A binder for this site on an HNH nuclease domain-containing protein from Bacillota faces a mixed chemical problem. Acidic side chains lie among aromatic and aliphatic ones, across short helical stretches and loops, so the binder must cover greasy surface without stranding polar groups away from water.

The target sequence is: MFDYYHRKWKKKQKHILRLDKYKDRVAAMYGRTEEATTVHHIYPAEEYPEYAWCDWNLISVSQGSHNKLENRKTGELTVLGRQLMDITIPGRDWRNKA

The starting binder is an antibody Fv: VH: QVQLVQSGAEVKKPGASVKVSCKASGYTFTDYAYSWVRQAPGQGLEWMGVIGTAGNTYYAQKLQGRVTMTTDTSTSTAYMELRSLRSDDTAVYYCARGKGLTMDVWGQGTTVTVSS VL: DIQMTQSPSSLSASVGDRVTITCRASEDIYTALSWYQQKPGKAPKLLIYAADRLQTGVPSRFSGSGSGTDFTLTISSLQPEDFATYYCQQHAYGTTFGQGTKLEIK

In silico complex, binder last:
């Protein structure tokens, strides 16, 4: 049964997509312009439940980028997903870095 | 056994620098981030900064420009250097490890006294 | 900057009492909150992470609750060894410790 906690996540996803102007921020790192349709946890929510809702841990992606960052079958980070996690400093507001 | 062992107490004059070491044992050093937290006498905990698994750093704004955090993976040691010391830098300095900013193992603390 | 305000600043209680310590964030930090115990002359010890998850090795009389801005640490039956200062820590936006709550045993 879904509770209001699931509704909170949908609201949070919209917030992050708006912050990212509905653009795939991972594709942008490689010079590509793609529309974002979902939000990826940089530090996986299962291992890092304390970061699951933090803006710095959430990044807007297309389904294509999401598939490159996370193994759909296992839920584990790919090499690229781990690389993104390794360069992301917990608590640092990377969106507003000048 | 998992532990962090810090270097010994330091007495410094204003304007000097201090470098505290934090040696890890009993686990894979590079799997964790290392935070530094200080506590002035009779006061609460103050976070100073963190060095992540990729060697990237994030410092408390108050200390930006005066602090440097490094690691040496060959010796499993984290370091914190605080420069241009003032009397209000007198504190116990702790290192701590975590998978991020949640600190599950702490060093014993290093007392740094800054006095003229 | 996120302010973390703990209440009370200090309290005295008897062995066996149920004790509640609160922590309030100035902004929504979701569940990005940890609780630490510090005994005199010792390093802090992690008790609770992600607001309500008990760290390995911590007695089950400790529990955490809350999300958003209001968080609670509860000791269900106070023991003599629980004399300490308790700190909350947020890590949603940088990191900030609360000012601490000193717990004295009567």

Numbering runs sequentially along each chain. All structures and binding effects here are computed estimates, and none has been tested by experiment.

## Mutant 1

Following light-chain R53->M, the complex shows greatly impaired predicted binding. In the starting design, this CDR-L2 arginine rests against target P49. Methionine keeps a long side chain but drops the charge. The mutant cannot be placed reliably on the target, so contacts cannot explain the loss. The starting design remains the running best.

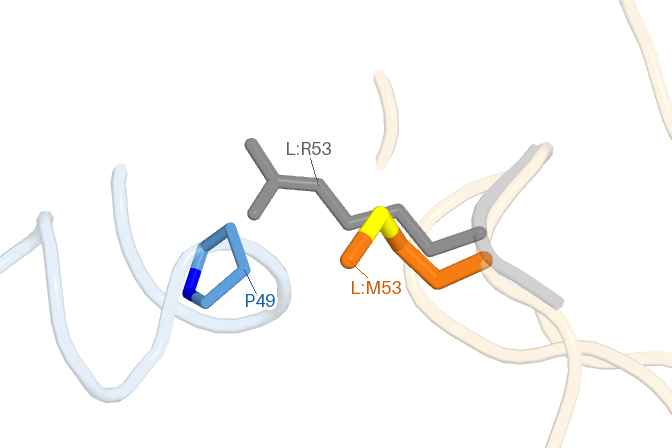
Light-chain R53->M near target P49, with the old side chain gray, the new one orange and target residues blue. Dashes in these pictures mark polar contacts in a single prediction; the text follows the consensus of the predictions, so the two can differ.

## Mutant 2

The verdict on heavy-chain A33->F + L101->Q is much improved predicted binding. In CDR-H1, alanine makes no steady contact, whereas phenylalanine reaches target I89 and P90. In CDR-H3, glutamine keeps the backbone hydrogen bond to target Y51 and trades packing against P90 for a hydrogen bond to its backbone.

Covering nonpolar surface and pairing a backbone group could both help, apparently outweighing a lost salt bridge between heavy-chain K99 and target E47. Both changes are carried forward.

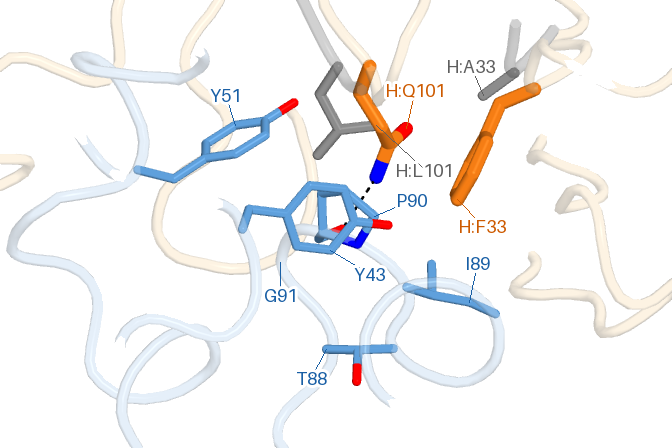
Heavy-chain A33->F + L101->Q with target Y43, Y51, I89 and P90.

## Mutant 3

Introduced into this binder, heavy-chain F33->W + light-chain R53->A is a large setback for predicted binding. No dependable arrangement of the complex emerges. Tryptophan may be too bulky beside target I89 and P90, and alanine may be too short to reach P49, but their effects cannot be separated. Neither is kept.

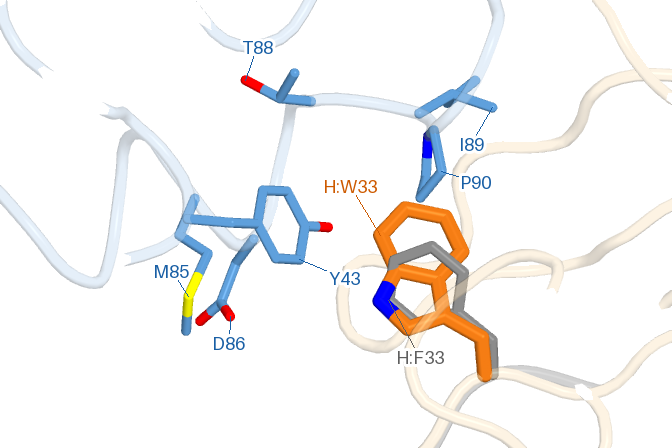
Heavy-chain F33->W with target Y43, D86, I89 and P90.

## Mutant 4

Following heavy-chain F33->D, this binder is expected to hold the target less tightly. The ring's packing against target I89 and P90 gives way to glancing contact with Y43 and P90, and heavy-chain Q101 loses its hydrogen bond to the P90 backbone. A short, charged side chain probably suits this nonpolar patch poorly, and phenylalanine stays.

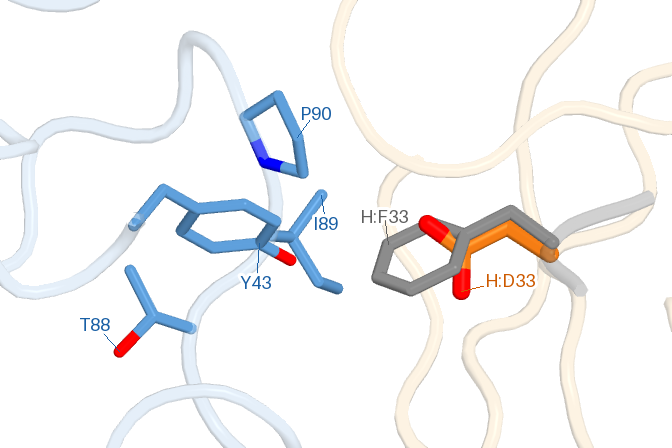
Heavy-chain F33->D with target Y43, T88, I89 and P90.

## Mutant 5

The heavy-chain F33->D + Q101->L mutant's modeled grip on the target is far looser than that of the running best. Aspartate again only grazes target Y43 and P90, while leucine lies against P90 without glutamine's hydrogen bond to it. The loss exceeds that from aspartate alone, suggesting that glutamine is useful in this setting. Both changes are dropped.

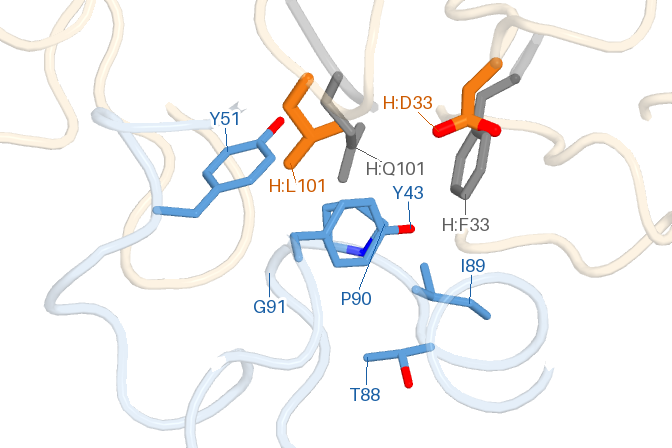
Heavy-chain F33->D + Q101->L with target Y43, Y51, I89 and P90.

## Mutant 6

As a result of light-chain T31->L + A92->P, much predicted affinity is lost. CDR-L1 position 31 only brushes target P49 and E50 with either side chain. In CDR-L3, proline keeps the backbone hydrogen bond to target W56 and adds contact with C54. These contacts do not explain the loss, though an exposed leucine or a strained loop might contribute. The running best stands.

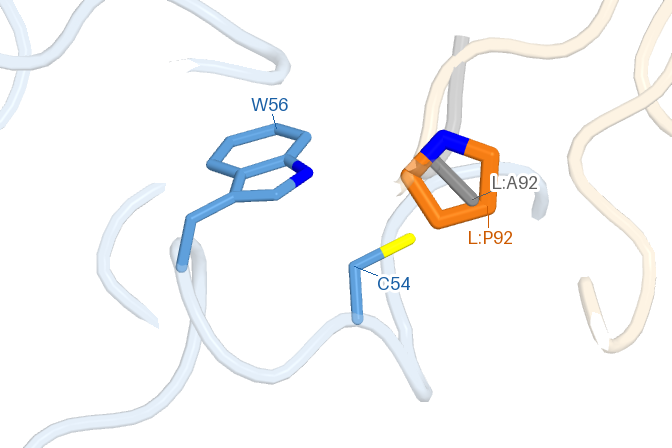
Light-chain A92->P with target C54 and W56.

## Mutant 7

Following heavy-chain G100->Y, the complex shows severely impaired binding in the model. Glycine scarcely meets target Y51 and P90, whereas tyrosine settles against Y48 and Y51. Added contact is therefore no guarantee of improvement. CDR-H3 may need glycine's small size or backbone freedom, and glycine is retained.

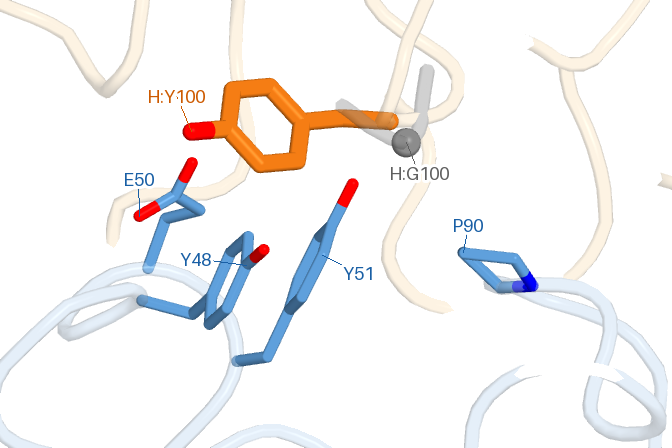
Heavy-chain G100->Y with target Y48, E50, Y51 and P90.

## Mutant 8

The verdict on heavy-chain A54->K + light-chain A92->V is reduced predicted binding. The CDR-H2 alanine sits against target D86, but lysine hardly engages it and forms no salt bridge despite the opposite charge. Valine preserves the backbone hydrogen bond to target W56, and heavy-chain K99 gains one to target Y51. Lost packing or valine's branched bulk could be responsible, and neither change is kept.

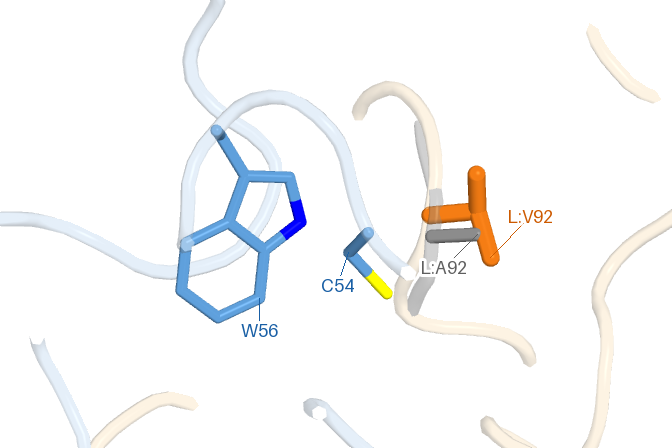
Light-chain A92->V with target C54 and W56.

## Mutant 9

Introduced together, heavy-chain N56->F + G100->L are a major setback for computed binding. In CDR-H2, phenylalanine lies against target I87 and I89 but gives up asparagine's hydrogen bond to the I87 backbone. Leucine reaches target Y43, Y48, Y51 and P90.

Although packing also grows elsewhere, heavy-chain K99 loses contact with target Y48, and heavy-chain Q101 loses its backbone hydrogen bond to target Y51. Replacing the glycine may disturb CDR-H3, consistent with mutant 7, though phenylalanine could share the blame. Both changes are discarded.

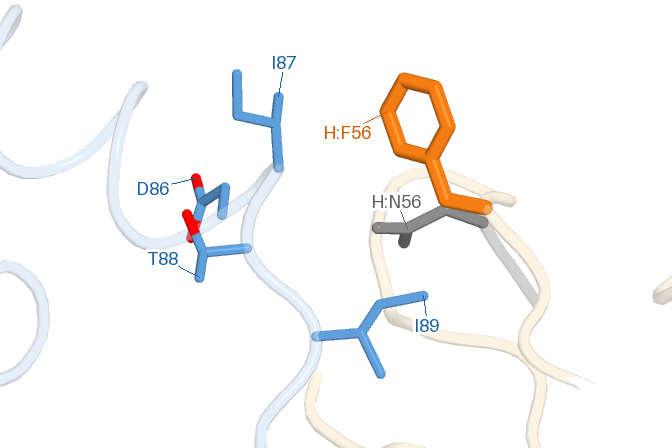
Heavy-chain N56->F with target D86, I87, T88 and I89.

## Mutant 10

Following light-chain A50->Y, this binder is predicted to bind less tightly. The CDR-L2 tyrosine keeps alanine's contacts with target P49 and E50 and adds a hydrogen bond to the E47 backbone. However, light-chain R53 no longer rests on target P49, so the ring may be displacing a useful neighbor. Alanine stays.

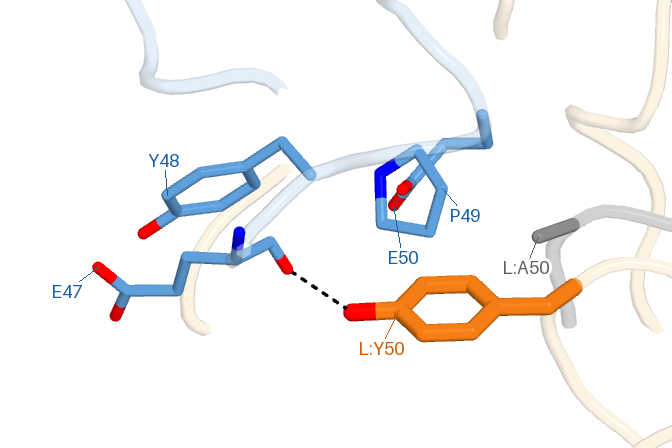
Light-chain A50->Y with target E47, Y48, P49 and E50.

## Mutant 11

The heavy-chain N56->I + light-chain H91->P mutant's predicted grip is tighter than before. Isoleucine gives up the hydrogen bond to the target I87 backbone but nestles against I87, I89 and R92, a plausible match of aliphatic surfaces.

In CDR-L3, histidine's packing against target Y51 gives way to proline's faint contact with Y51 and P90. Neighboring light-chain A92 now meets target Y51 and takes over from light-chain G94 in pairing with the target G91 backbone. Proline may thus act through loop shape. Neither change can be credited alone, and both enter the running best.

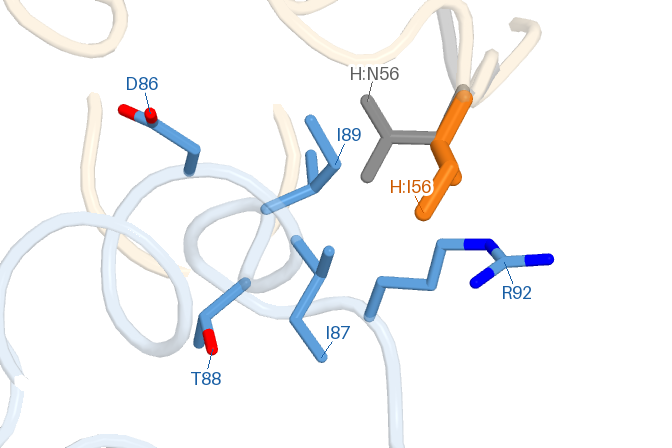
Heavy-chain N56->I with target I87, I89 and R92.

## Mutant 12

As a result of heavy-chain Q101->L, predicted affinity is gained. The restored leucine replaces a hydrogen bond to the target P90 backbone with packing against that residue. Heavy-chain V50 also reaches target I89, while light-chain Y93 loses contact with target C54.

The same change appears harmful in mutant 5, so its value probably depends on its surroundings. With heavy-chain F33 present and CDR-L3 altered, a nonpolar side chain may fit better. Leucine is carried forward.

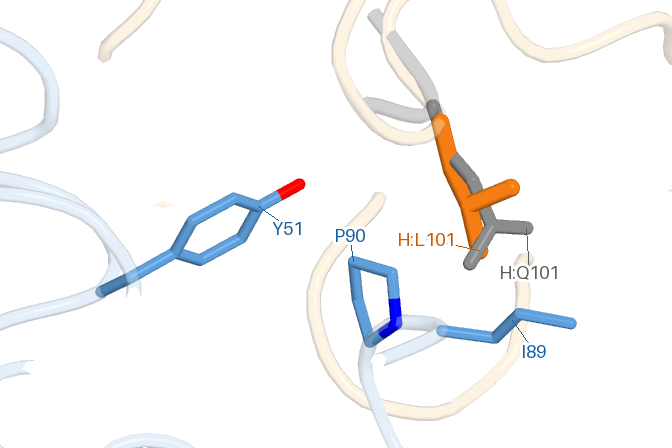
Heavy-chain Q101->L with target Y51, I89 and P90.

## Mutant 13

Following light-chain Y93->D, the complex shows sharply impaired predicted binding. The CDR-L3 tyrosine leans on target W56, whereas aspartate merely skims G91. Heavy-chain contacts also shift, with V50 leaving target I89 and I56 leaving target R92. The aromatic contact may help seat the whole binder, and tyrosine is kept.

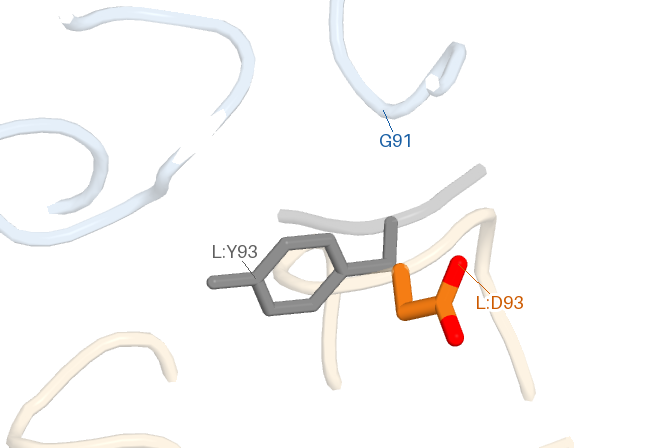
Light-chain Y93->D near target G91, with the old binder laid onto the new pose.

## Mutant 14

The verdict on light-chain A50->R is essentially unchanged predicted binding. Alanine now contacts only target E50. Arginine adds a salt bridge to it, packing against P49 and a hydrogen bond to the E47 backbone. The cost of ordering a long side chain and stripping water from charges may cancel these gains. The running best keeps alanine.

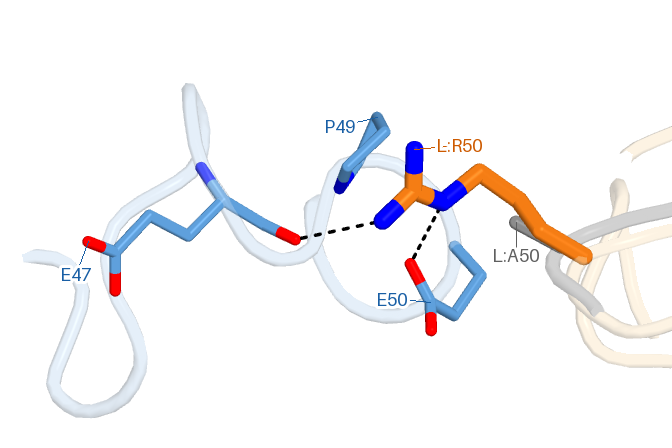
Light-chain A50->R with target E47, P49 and E50.

## Mutant 15

Introduced into this binder, light-chain Y93->S is a large setback for modeled binding. Serine loses the contact with target W56 and only grazes G91. Despite some new contacts elsewhere, heavy-chain F33 and V50 both leave target I89. Because neutral serine suffers as aspartate does, the missing ring is a likelier cause than charge. Tyrosine stays.

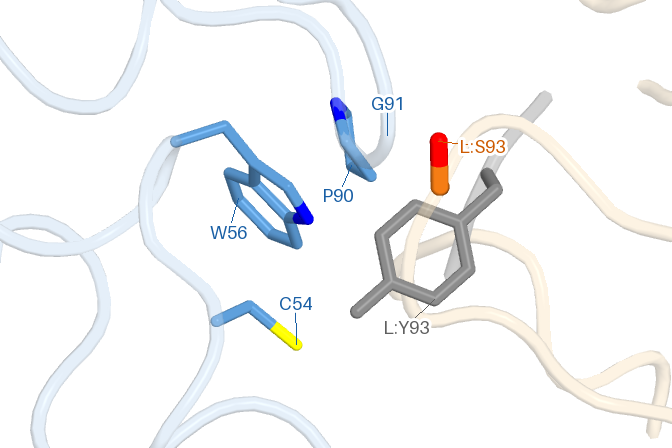
Light-chain Y93->S with target C54, W56, P90 and G91.

## What the target asks of a binder

The best design overall is mutant 12: VH: QVQLVQSGAEVKKPGASVKVSCKASGYTFTDYFYSWVRQAPGQGLEWMGVIGTAGITYYAQKLQGRVTMTTDTSTSTAYMELRSLRSDDTAVYYCARGKGLTMDVWGQGTTVTVSS VL: DIQMTQSPSSLSASVGDRVTITCRASEDIYTALSWYQQKPGKAPKLLIYAADRLQTGVPSRFSGSGSGTDFTLTISSLQPEDFATYYCQQPAYGTTFGQGTKLEIK

It carries heavy-chain A33->F + N56->I and light-chain H91->P, with heavy-chain L101 restored. Its predicted binding is far better than that of the starting design, and its interface is modeled with confidence.

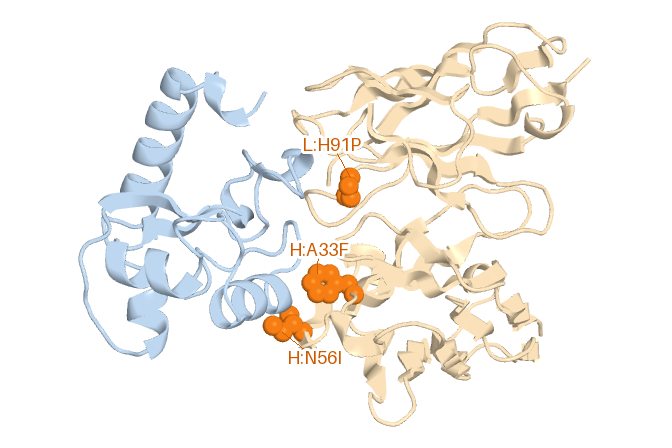
The final complex, with the target pale blue, the binder pale orange and side chains that differ from the start as orange spheres.

The predictions favor nonpolar coverage of the target stretch from D86 to R92. The heavy chain supplies it through aromatic F33 and Y58 and aliphatic V50, I56 and L101, although the preference at 101 depends on context. On the light chain, they favor an aromatic ring at 93 against target W56, beside a CDR-L3 backbone that hydrogen bonds to target Y51, W56, P90 and G91. Light-chain Y30 covers target W53 and C54, light-chain R53 is worth keeping against target P49, and alanine suffices at light-chain 50.

They disfavor aspartate at heavy-chain 33, small polar residues at light-chain 93, tyrosine at light-chain 50 and bulk in place of heavy-chain G100. An added hydrogen bond or salt bridge does not by itself improve predicted binding, so each new contact has to be weighed against what it costs its neighbors.